# A nanobody against an Uhrbacteria nucleotidyl transferase domain

The surface covered by this nanobody has an acidic patch on one side and, on the other, a loop and helix that mix hydrophobic and polar side chains. It belongs to a polymerase nucleotidyl transferase domain-containing protein from Candidatus Uhrbacteria. All structures and outcomes here are model predictions, plausible but not verified by experiment.

Target sequence: MTINEIRNRTKPVFAVNNVTFAGVFGSVARGEGTPSSDIDLLVALRGRRSLLDLIRLQRELEEVLQHRVDLIPIDSLHPRVKPQAMAELCDIYGQRPAL

Starting nanobody: QVQLQESGGGLVMTGGSLRLSCAVSGRTSSIKTMAWFRQAPGKEREFVSGMSWRIRLSYSADSVKDRFTISRDKTKNTVYLQMNSLKPEDTAVYYCAAGKLKLLLFPLTEEDIDYWGQGTQVTVSS

Here is the predicted structure of the unmutated complex.
């Protein structure tokens, strides 16, 4: 699955779930993904973010992508890890949050 | 279930290098994070270095960050700890560890770990 396919399929899901930014990590982002590769997504959400909200979003993304999705909230990253993450990330939705 | 088997420990001189290996087998699809911990005599087990299983994200404790590097061989399901410029205070039992948490909350604590190896002894002599 290509980055453009991911971007197109996920856009409606992000729009209705208060997602302000999303990007793809890993082998898919590098163009090295396989048909069975999981899709690793980093997201920023507007407002309150319960665990239930994240589980629902993950399930909706898995439905439209037909792949397993690992959903990583940007606020869950350690400050020393965040620069590494942003450097590896391929943006697919919205605008990168200010640091 | 997941099984972790460490190897590569031993005796090494101060300033030397050693590479630890951790063979990972079983239901590896559930693993999100791999790490190395160590326990020196009379001390609590402490985080050394960790990495995301599938993403190029890693973090090492401040005491070792310039000297130790965690890495993975995707073809062998093996995690490594390259230890350079070894000091006597690096003497410890080193444990391979794996967690199922999706969040990358480094440094990891023991509560974040779901699977432990048996440990391998590293002794650094002067």
């Amino acid at each position: 699955m290509t980055i453009n396919e991911i971007r197109n399929r996920t856009k409606p899901v992000f729009a209705v779930n208060n997602v302000t930014f999303a990007g793809v990590f890993g082998s898919v982002a590098r163009g090295e993904g396989t048909p069975s590769s999981d899709i690793d997504l980093l997201v920023a959400l507007r407002g309150r973010r319960s665990l239930l909200d994240l589980i629902r979003l993950q399930r909706e993304l898995e439905e439209v992508l037909q792949h397993r999705v690992d959903l990583i909230p940007i606020d869950s990253l350690h400050p020393r890890v965040k620069p590494q993450a942003m450097a590896e990330l391929c943006d697919i939705y919205g605008q990168r949050p200010a640091l | 279930q997941v099984q972790l088997q460490e190897s590569g420990g031993g005796l090494v001189m101060t300033g030397g290098s050693l590479r630890l290996s951790c063979a990972v087998s079983g239901r590896t699809s559930s693993i999100k994070t791999m790490a190395w911990f160590r326990q020196a005599p009379g001390k609590e087990r402490e985080f050394v270095s960790g990495m995301s299983w599938r993403i190029r994200l890693s973090y090492s404790a401040d005491s070792v960050k310039d000297r130790f590097t965690i890495s993975r061989d995707k073809t062998k399901n093996t995690v490594y700890l390259q230890m350079n410029s070894l000091k006597p205070e690096d003497t410890a039992v080193y444990y391979c560890a794996a967690g199922k948490l999706k969040l990358l909350l480094f440094p990891l604590t023991e509560e974040d770990i779901d699977y432990w190896g048996q440990g391998t002894q590293v002794t650094v002599s002067s």

Numbering is sequential along each chain, without an antibody scheme. The target's acidic patch comprises Asp38, Asp40 and Asp70, near Phe25 and Ile72; the loop and helix run from Ser76 to Glu88. The binder engages them mainly through CDR2 (including Arg54 to Tyr59) and CDR3 (including Leu103 to Leu105). Every substitution is in the binder, and each variant is compared with the baseline, the best design up to that point.

## CDR2 and the neighbouring CDR3 loop

Y59R with L103T is predicted to be deleterious. Binder Tyr59 lies against target His78, Arg80 and Val81, and binder Leu103 against target Pro73. The variant has no reliable pose. Placing an arginine beside Arg80 may cause repulsion, while threonine offers less hydrophobic surface than leucine.

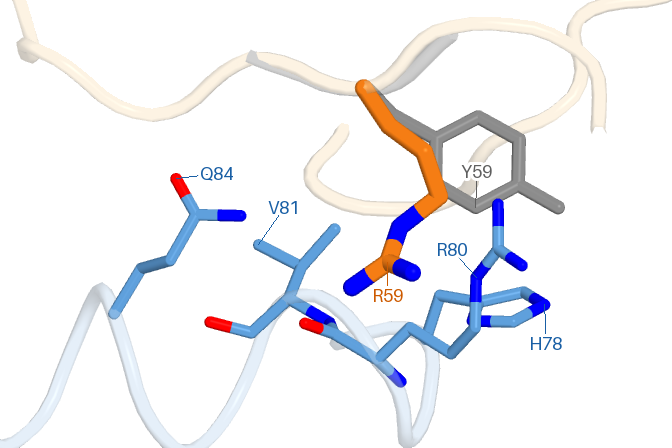
Y59R near target His78, Arg80, Val81 and Gln84, with the variant laid onto the earlier pose; in close-ups, old side chains are gray, new ones orange and target residues blue. Each close-up shows one of several predicted models, with close polar atoms joined by dashes; the description keeps to bonds found in a majority of the models.

L57F with P107G makes binding less likely, by the model, which cannot place the variant with confidence. Binder Leu57 rests on the target helix at Val81, Gln84 and Ala85, where phenylalanine may be too bulky. Binder Pro107 only grazes target His78, but glycine could loosen CDR3.

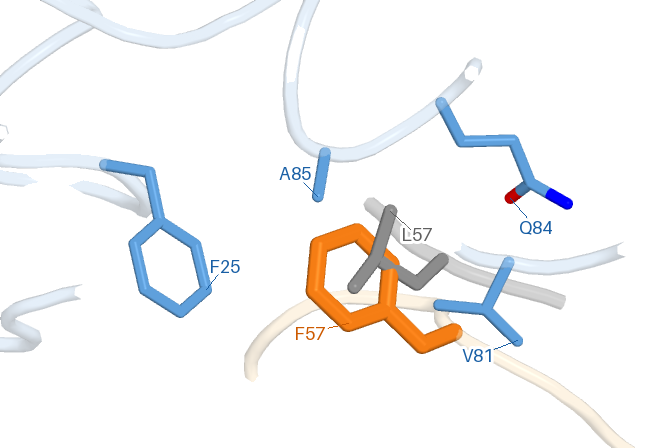
L57F with target Phe25, Val81, Gln84 and Ala85.

The pair R54Y and L104P is predicted to be deleterious. Binder Arg54 forms salt bridges with target Asp38, Asp40 and Asp70, which neutral tyrosine cannot reproduce. Proline replaces a leucine that contacts target Leu77, and it restricts the backbone. Either could explain why no dependable pose emerges.

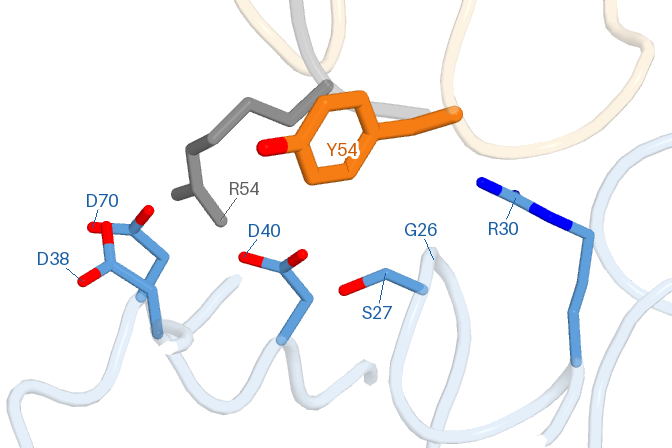
R54Y with target Gly26, Ser27, Arg30, Asp38, Asp40 and Asp70.

K102R with L105R is predicted to be beneficial and becomes the baseline. Binder Lys102 brushes target Gln58, Val69, Asp70 and Ile72, whereas Arg102 holds no stable contact. Binder Leu105 sits against target Ser76, which Arg105 meets only lightly. These contacts do not explain the gain.

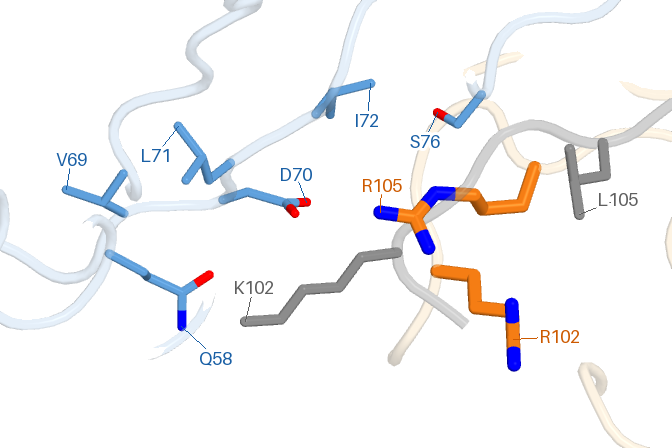
K102R and L105R with target Gln58, Val69, Asp70, Leu71, Ile72 and Ser76.

## CDR2 across the helix and acidic patch

S58G with Y59V is much less likely to bind, by the model. Binder Ser58 makes a backbone hydrogen bond to target Gln84, and Tyr59 now hydrogen bonds to target His78 and Arg80 as well as covering Val81. Valine lacks the ring and hydroxyl, and glycine may make the segment too flexible. The pose becomes uncertain.

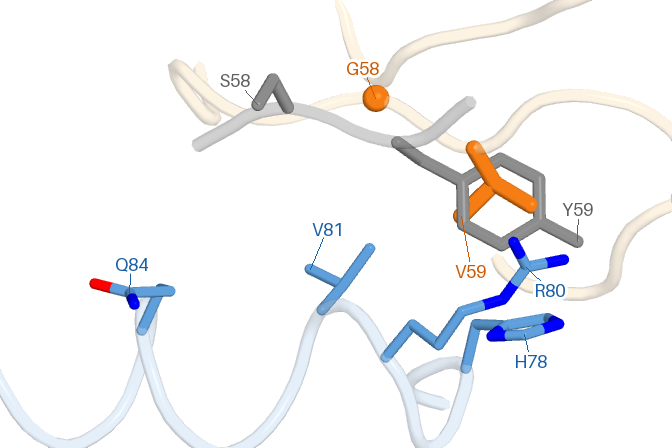
Y59V and S58G with target His78, Arg80, Val81 and Gln84.

R54K with S58T is predicted to be deleterious. In this baseline, binder Arg54 pairs with target Asp40; Lys54 loses that salt bridge and merely skims target Gly26. Thr58 keeps the backbone bond to Gln84, and binder Arg102 gains a salt bridge to Asp40 and contact with Ile72, without rescuing the variant. Arginine's reach and broad guanidinium group may matter at position 54 beyond its charge.

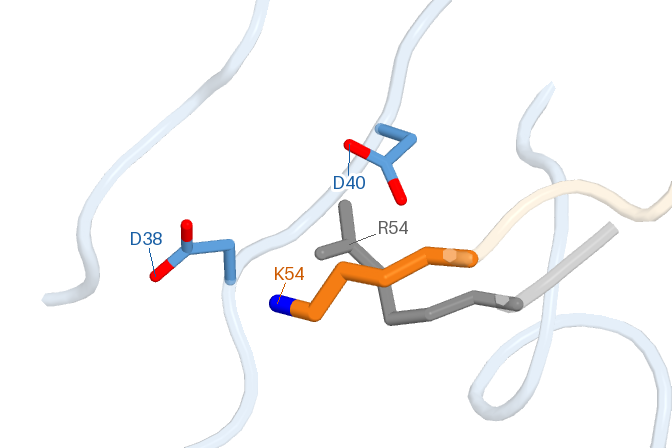
R54K with target Asp38 and Asp40.

Combining R56K and R105Y lowers the modelled likelihood of binding. Binder Arg56 lies against target Glu88, and Arg105 lightly touches target Ser76. Lysine keeps the charge at 56 but changes its shape, while tyrosine removes it at 105. With no trustworthy pose, the cause is unresolved.

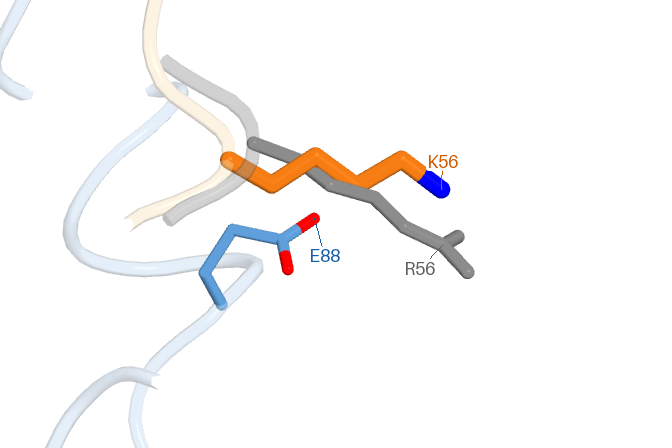
R56K with target Glu88.

I55F with Y59T is predicted to be strongly deleterious. Binder Ile55 fits against target Phe25 and Asp40, where a ring may be crowded. Threonine at 59 keeps a hydroxyl but is probably too short to span His78, Arg80 and Val81 as tyrosine does. The model settles on no clear pose.

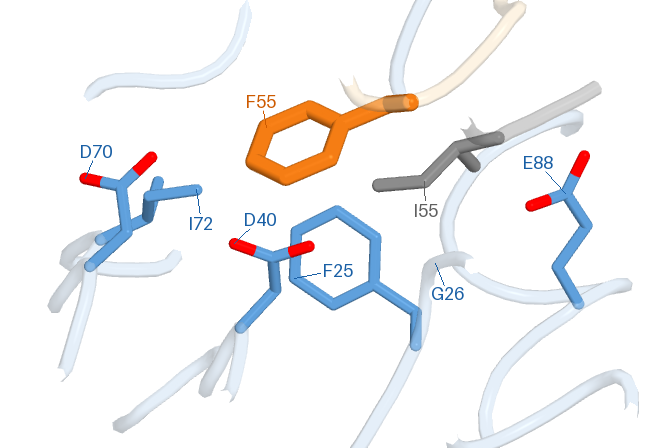
I55F with target Phe25, Gly26, Asp40, Asp70, Ile72 and Glu88.

## CDR1, CDR2 and CDR3 around the target strands and loop

Y59D with L103Y is far less likely to bind, by the model, and cannot be placed reliably. Aspartate might seem a good partner for target Arg80, but it gives up tyrosine's aromatic surface. Binder Leu103, which in this baseline contacts target Asp40 and Ile72, also becomes a larger residue that may fit poorly.

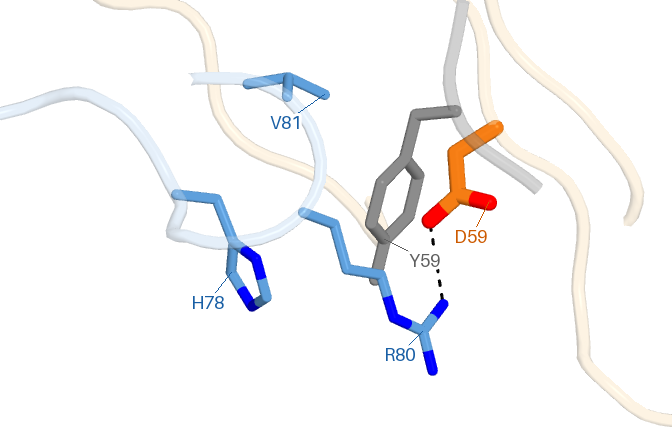
Y59D with target His78, Arg80 and Val81.

K32T with L103P is predicted to be strongly deleterious. Binder Lys32 in CDR1 forms salt bridges with target Asp38 and Asp70, and threonine has no charge to offer them. Proline could distort CDR3 where Leu103 meets Asp40 and Ile72. The variant lacks a credible pose.

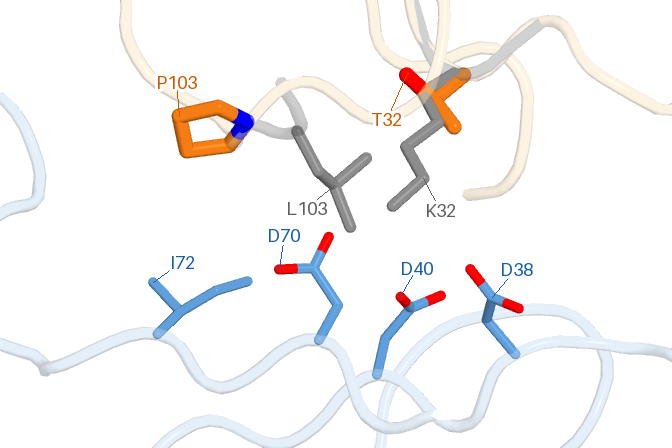
L103P and K32T near target Asp38, Asp40, Asp70 and Ile72, with the variant laid onto the earlier pose.

For I55V with Y59W, the model predicts much less likely binding and gives no firm pose. Valine shortens the side chain facing target Phe25 and Asp40. Tryptophan remains aromatic but is wider than tyrosine and lacks its hydroxyl, so it may not reproduce the bonds to target His78 and Arg80.

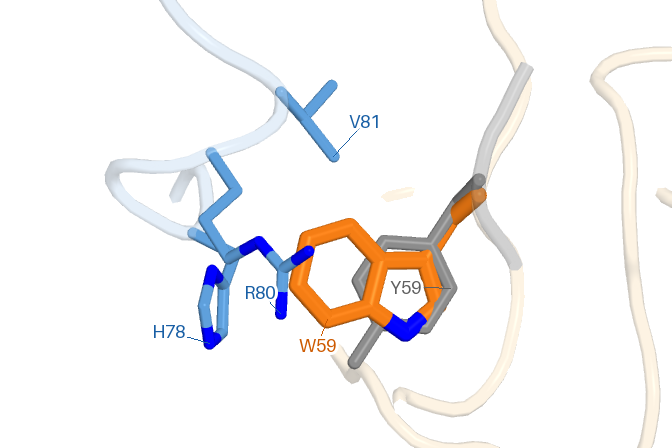
Y59W with target His78, Arg80 and Val81.

I55Y with L103Y is predicted to be highly deleterious. Both original binder residues contact target Asp40, with Ile55 also against Phe25 and Leu103 against Ile72. The pose is no longer well defined, perhaps because this region has too little room for the added rings.

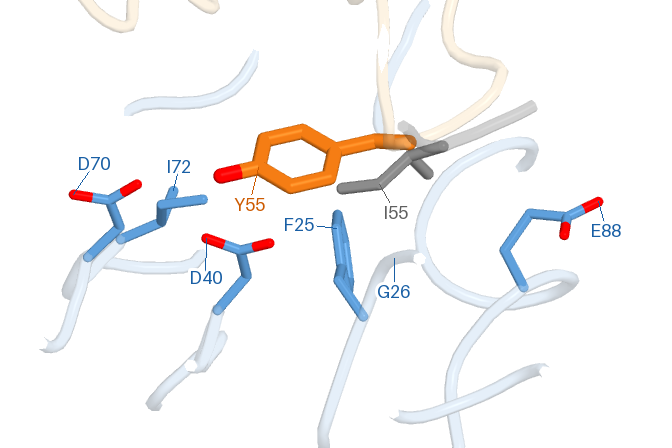
I55Y with target Phe25, Gly26, Asp40, Asp70, Ile72 and Glu88.

## CDR3 and CDR2 along the target loop and helix

L104F with F106G is predicted to be strongly beneficial and is carried forward as the baseline. Binder Leu104 contacts target Phe25, Ile72 and Leu77, whereas Phe104 lies against Val81. Gly106, like Phe106, only grazes target His78 and Val81. Binder Arg105 now rests on target Ser76 and Leu77, and Arg56 gains a salt bridge to Glu88. Removing one ring may let CDR3 settle around the other, although neither substitution is tested alone.

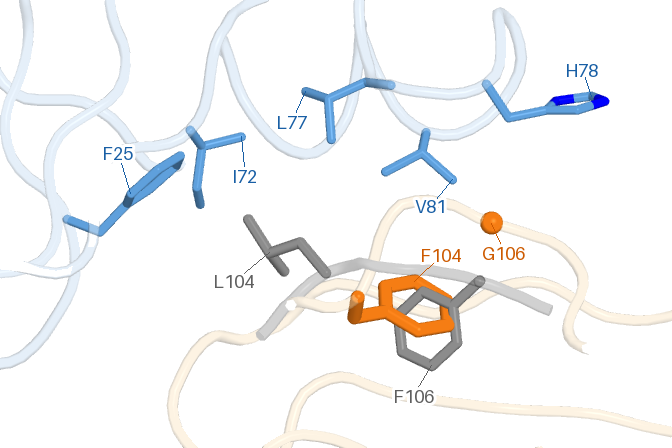
L104F and F106G with target Phe25, Ile72, Leu77, His78 and Val81.

T33V with S58T is more likely to bind, by the model, and becomes the baseline. Binder position 33 has no persistent target contact as either residue, and Thr58 retains the backbone bond to target Gln84. The contacts leave the gain unexplained. S58T also appeared in the unfavorable R54K variant, so its own effect is uncertain.

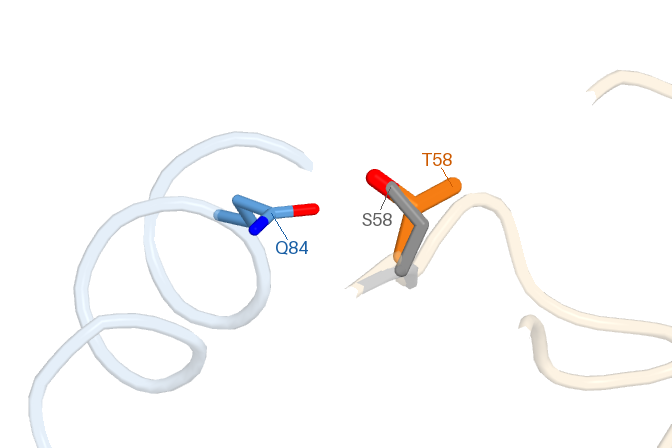
S58T with target Gln84.

R56G with F104M is predicted to be strongly deleterious. Binder Arg56 lies against target Glu88, though near the like-charged Arg30; glycine only brushes Gln84 and Glu88. Met104 gives up the contact with target Val81 and barely reaches Leu77. Binder Arg54 also loses its salt bridge to Asp38. New hydrogen bonds from binder Thr58 to Gln84 and Tyr59 to His78, and a Leu103 contact with Asp40, apparently do not compensate.

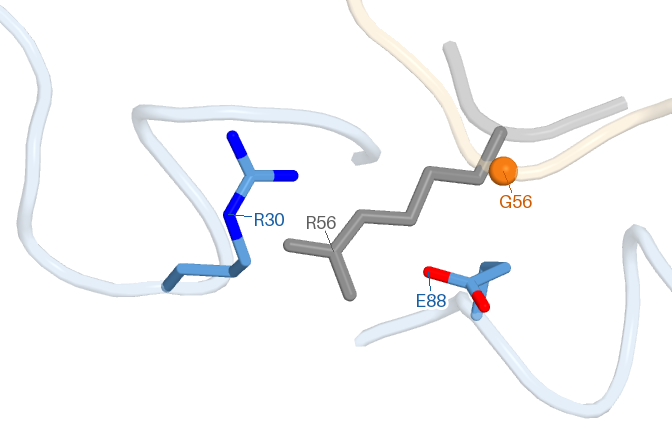
R56G with target Arg30 and Glu88.

T58I with G106Y makes binding far less likely, by the model. Ile58 preserves the backbone bond to target Gln84, and Tyr106 stays marginal to His78 and Val81, but the CDR3 contacts shift. Binder Leu103 moves from target Asp70 to Pro73, Phe104 moves from Val81 to Ile72, and Arg105 leaves Leu77. A ring at 106 may disrupt the loop's fit, though Ile58 could contribute.

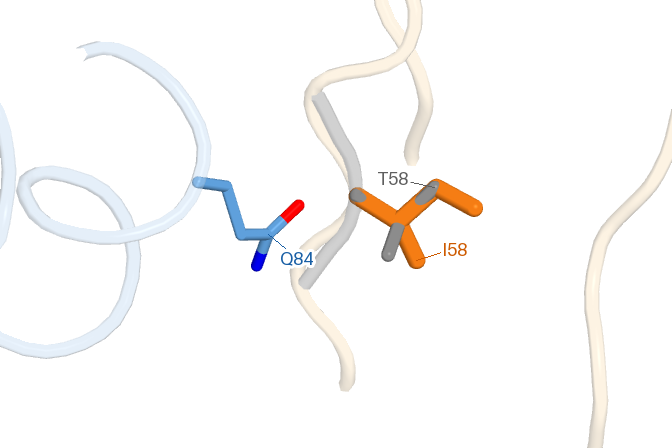
T58I with target Gln84.

L57G with Y59L is predicted to be strongly deleterious, leaving no convincing pose. Glycine removes the side chain covering target Val81, Gln84 and Ala85. Leucine at 59 remains hydrophobic but cannot supply tyrosine's side-chain hydrogen bonding near target Arg80.

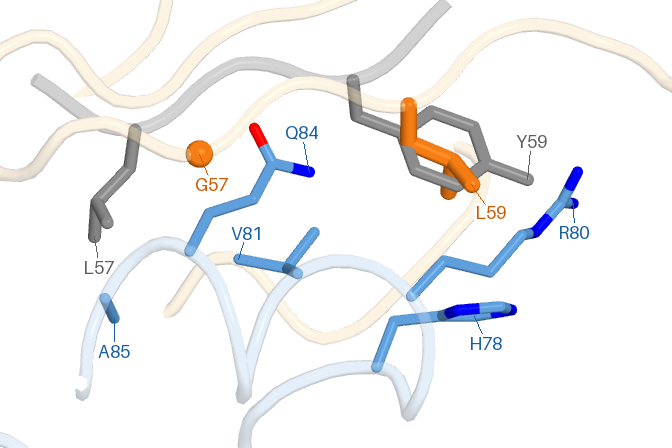
Y59L and L57G with target His78, Arg80, Val81, Gln84 and Ala85.

## The complete interface

The best design carries T33V, S58T, K102R, L104F, L105R and F106G. It has a confidently modelled interface and is predicted to be much more likely to bind than the starting nanobody.

Final nanobody: QVQLQESGGGLVMTGGSLRLSCAVSGRTSSIKVMAWFRQAPGKEREFVSGMSWRIRLTYSADSVKDRFTISRDKTKNTVYLQMNSLKPEDTAVYYCAAGKLRLFRGPLTEEDIDYWGQGTQVTVSS

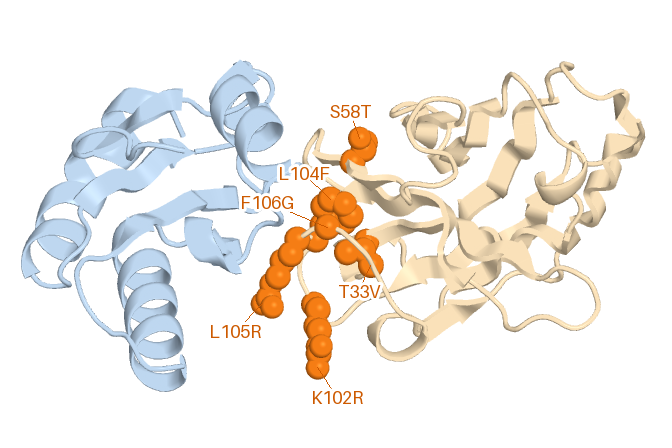
The final complex, with the target pale blue, the binder pale orange and side chains that differ from the start shown as orange spheres.

Because substitutions come in pairs, preferences at single positions are inferences. At the target's acidic patch, the predictions favor long basic side chains: binder Arg54 bridges Asp38, Asp40 and Asp70, and Lys32 pairs with Asp70. Beside them, medium-sized aliphatic residues are preferred, with Ile55 against target Phe25 and Asp40 and Leu103 against Asp70.

Along the target loop and helix, the predictions favor hydrophobic cover of Val81 by binder Leu57, Tyr59 and Phe104. Tyr59 also hydrogen bonds to Arg80, and every variant replacing it fares worse. The framework engages Arg80 too, through the Ser60 backbone and an Asp62 salt bridge. Binder Arg56 faces Glu88, and Thr58 makes a backbone bond to Gln84. In CDR3, glycine at 106 accompanies the favored arrangement, in which Arg105 lies along Ser76 and Leu77 and bonds backbone to backbone with His78.

The predictions disfavor variants that remove the charge at binder positions 32, 54 or 56, swap lysine for arginine at 54 or 56, place rings at 55, 57 or 103, shorten Ile55 or Leu57, or put proline at 103 or 104.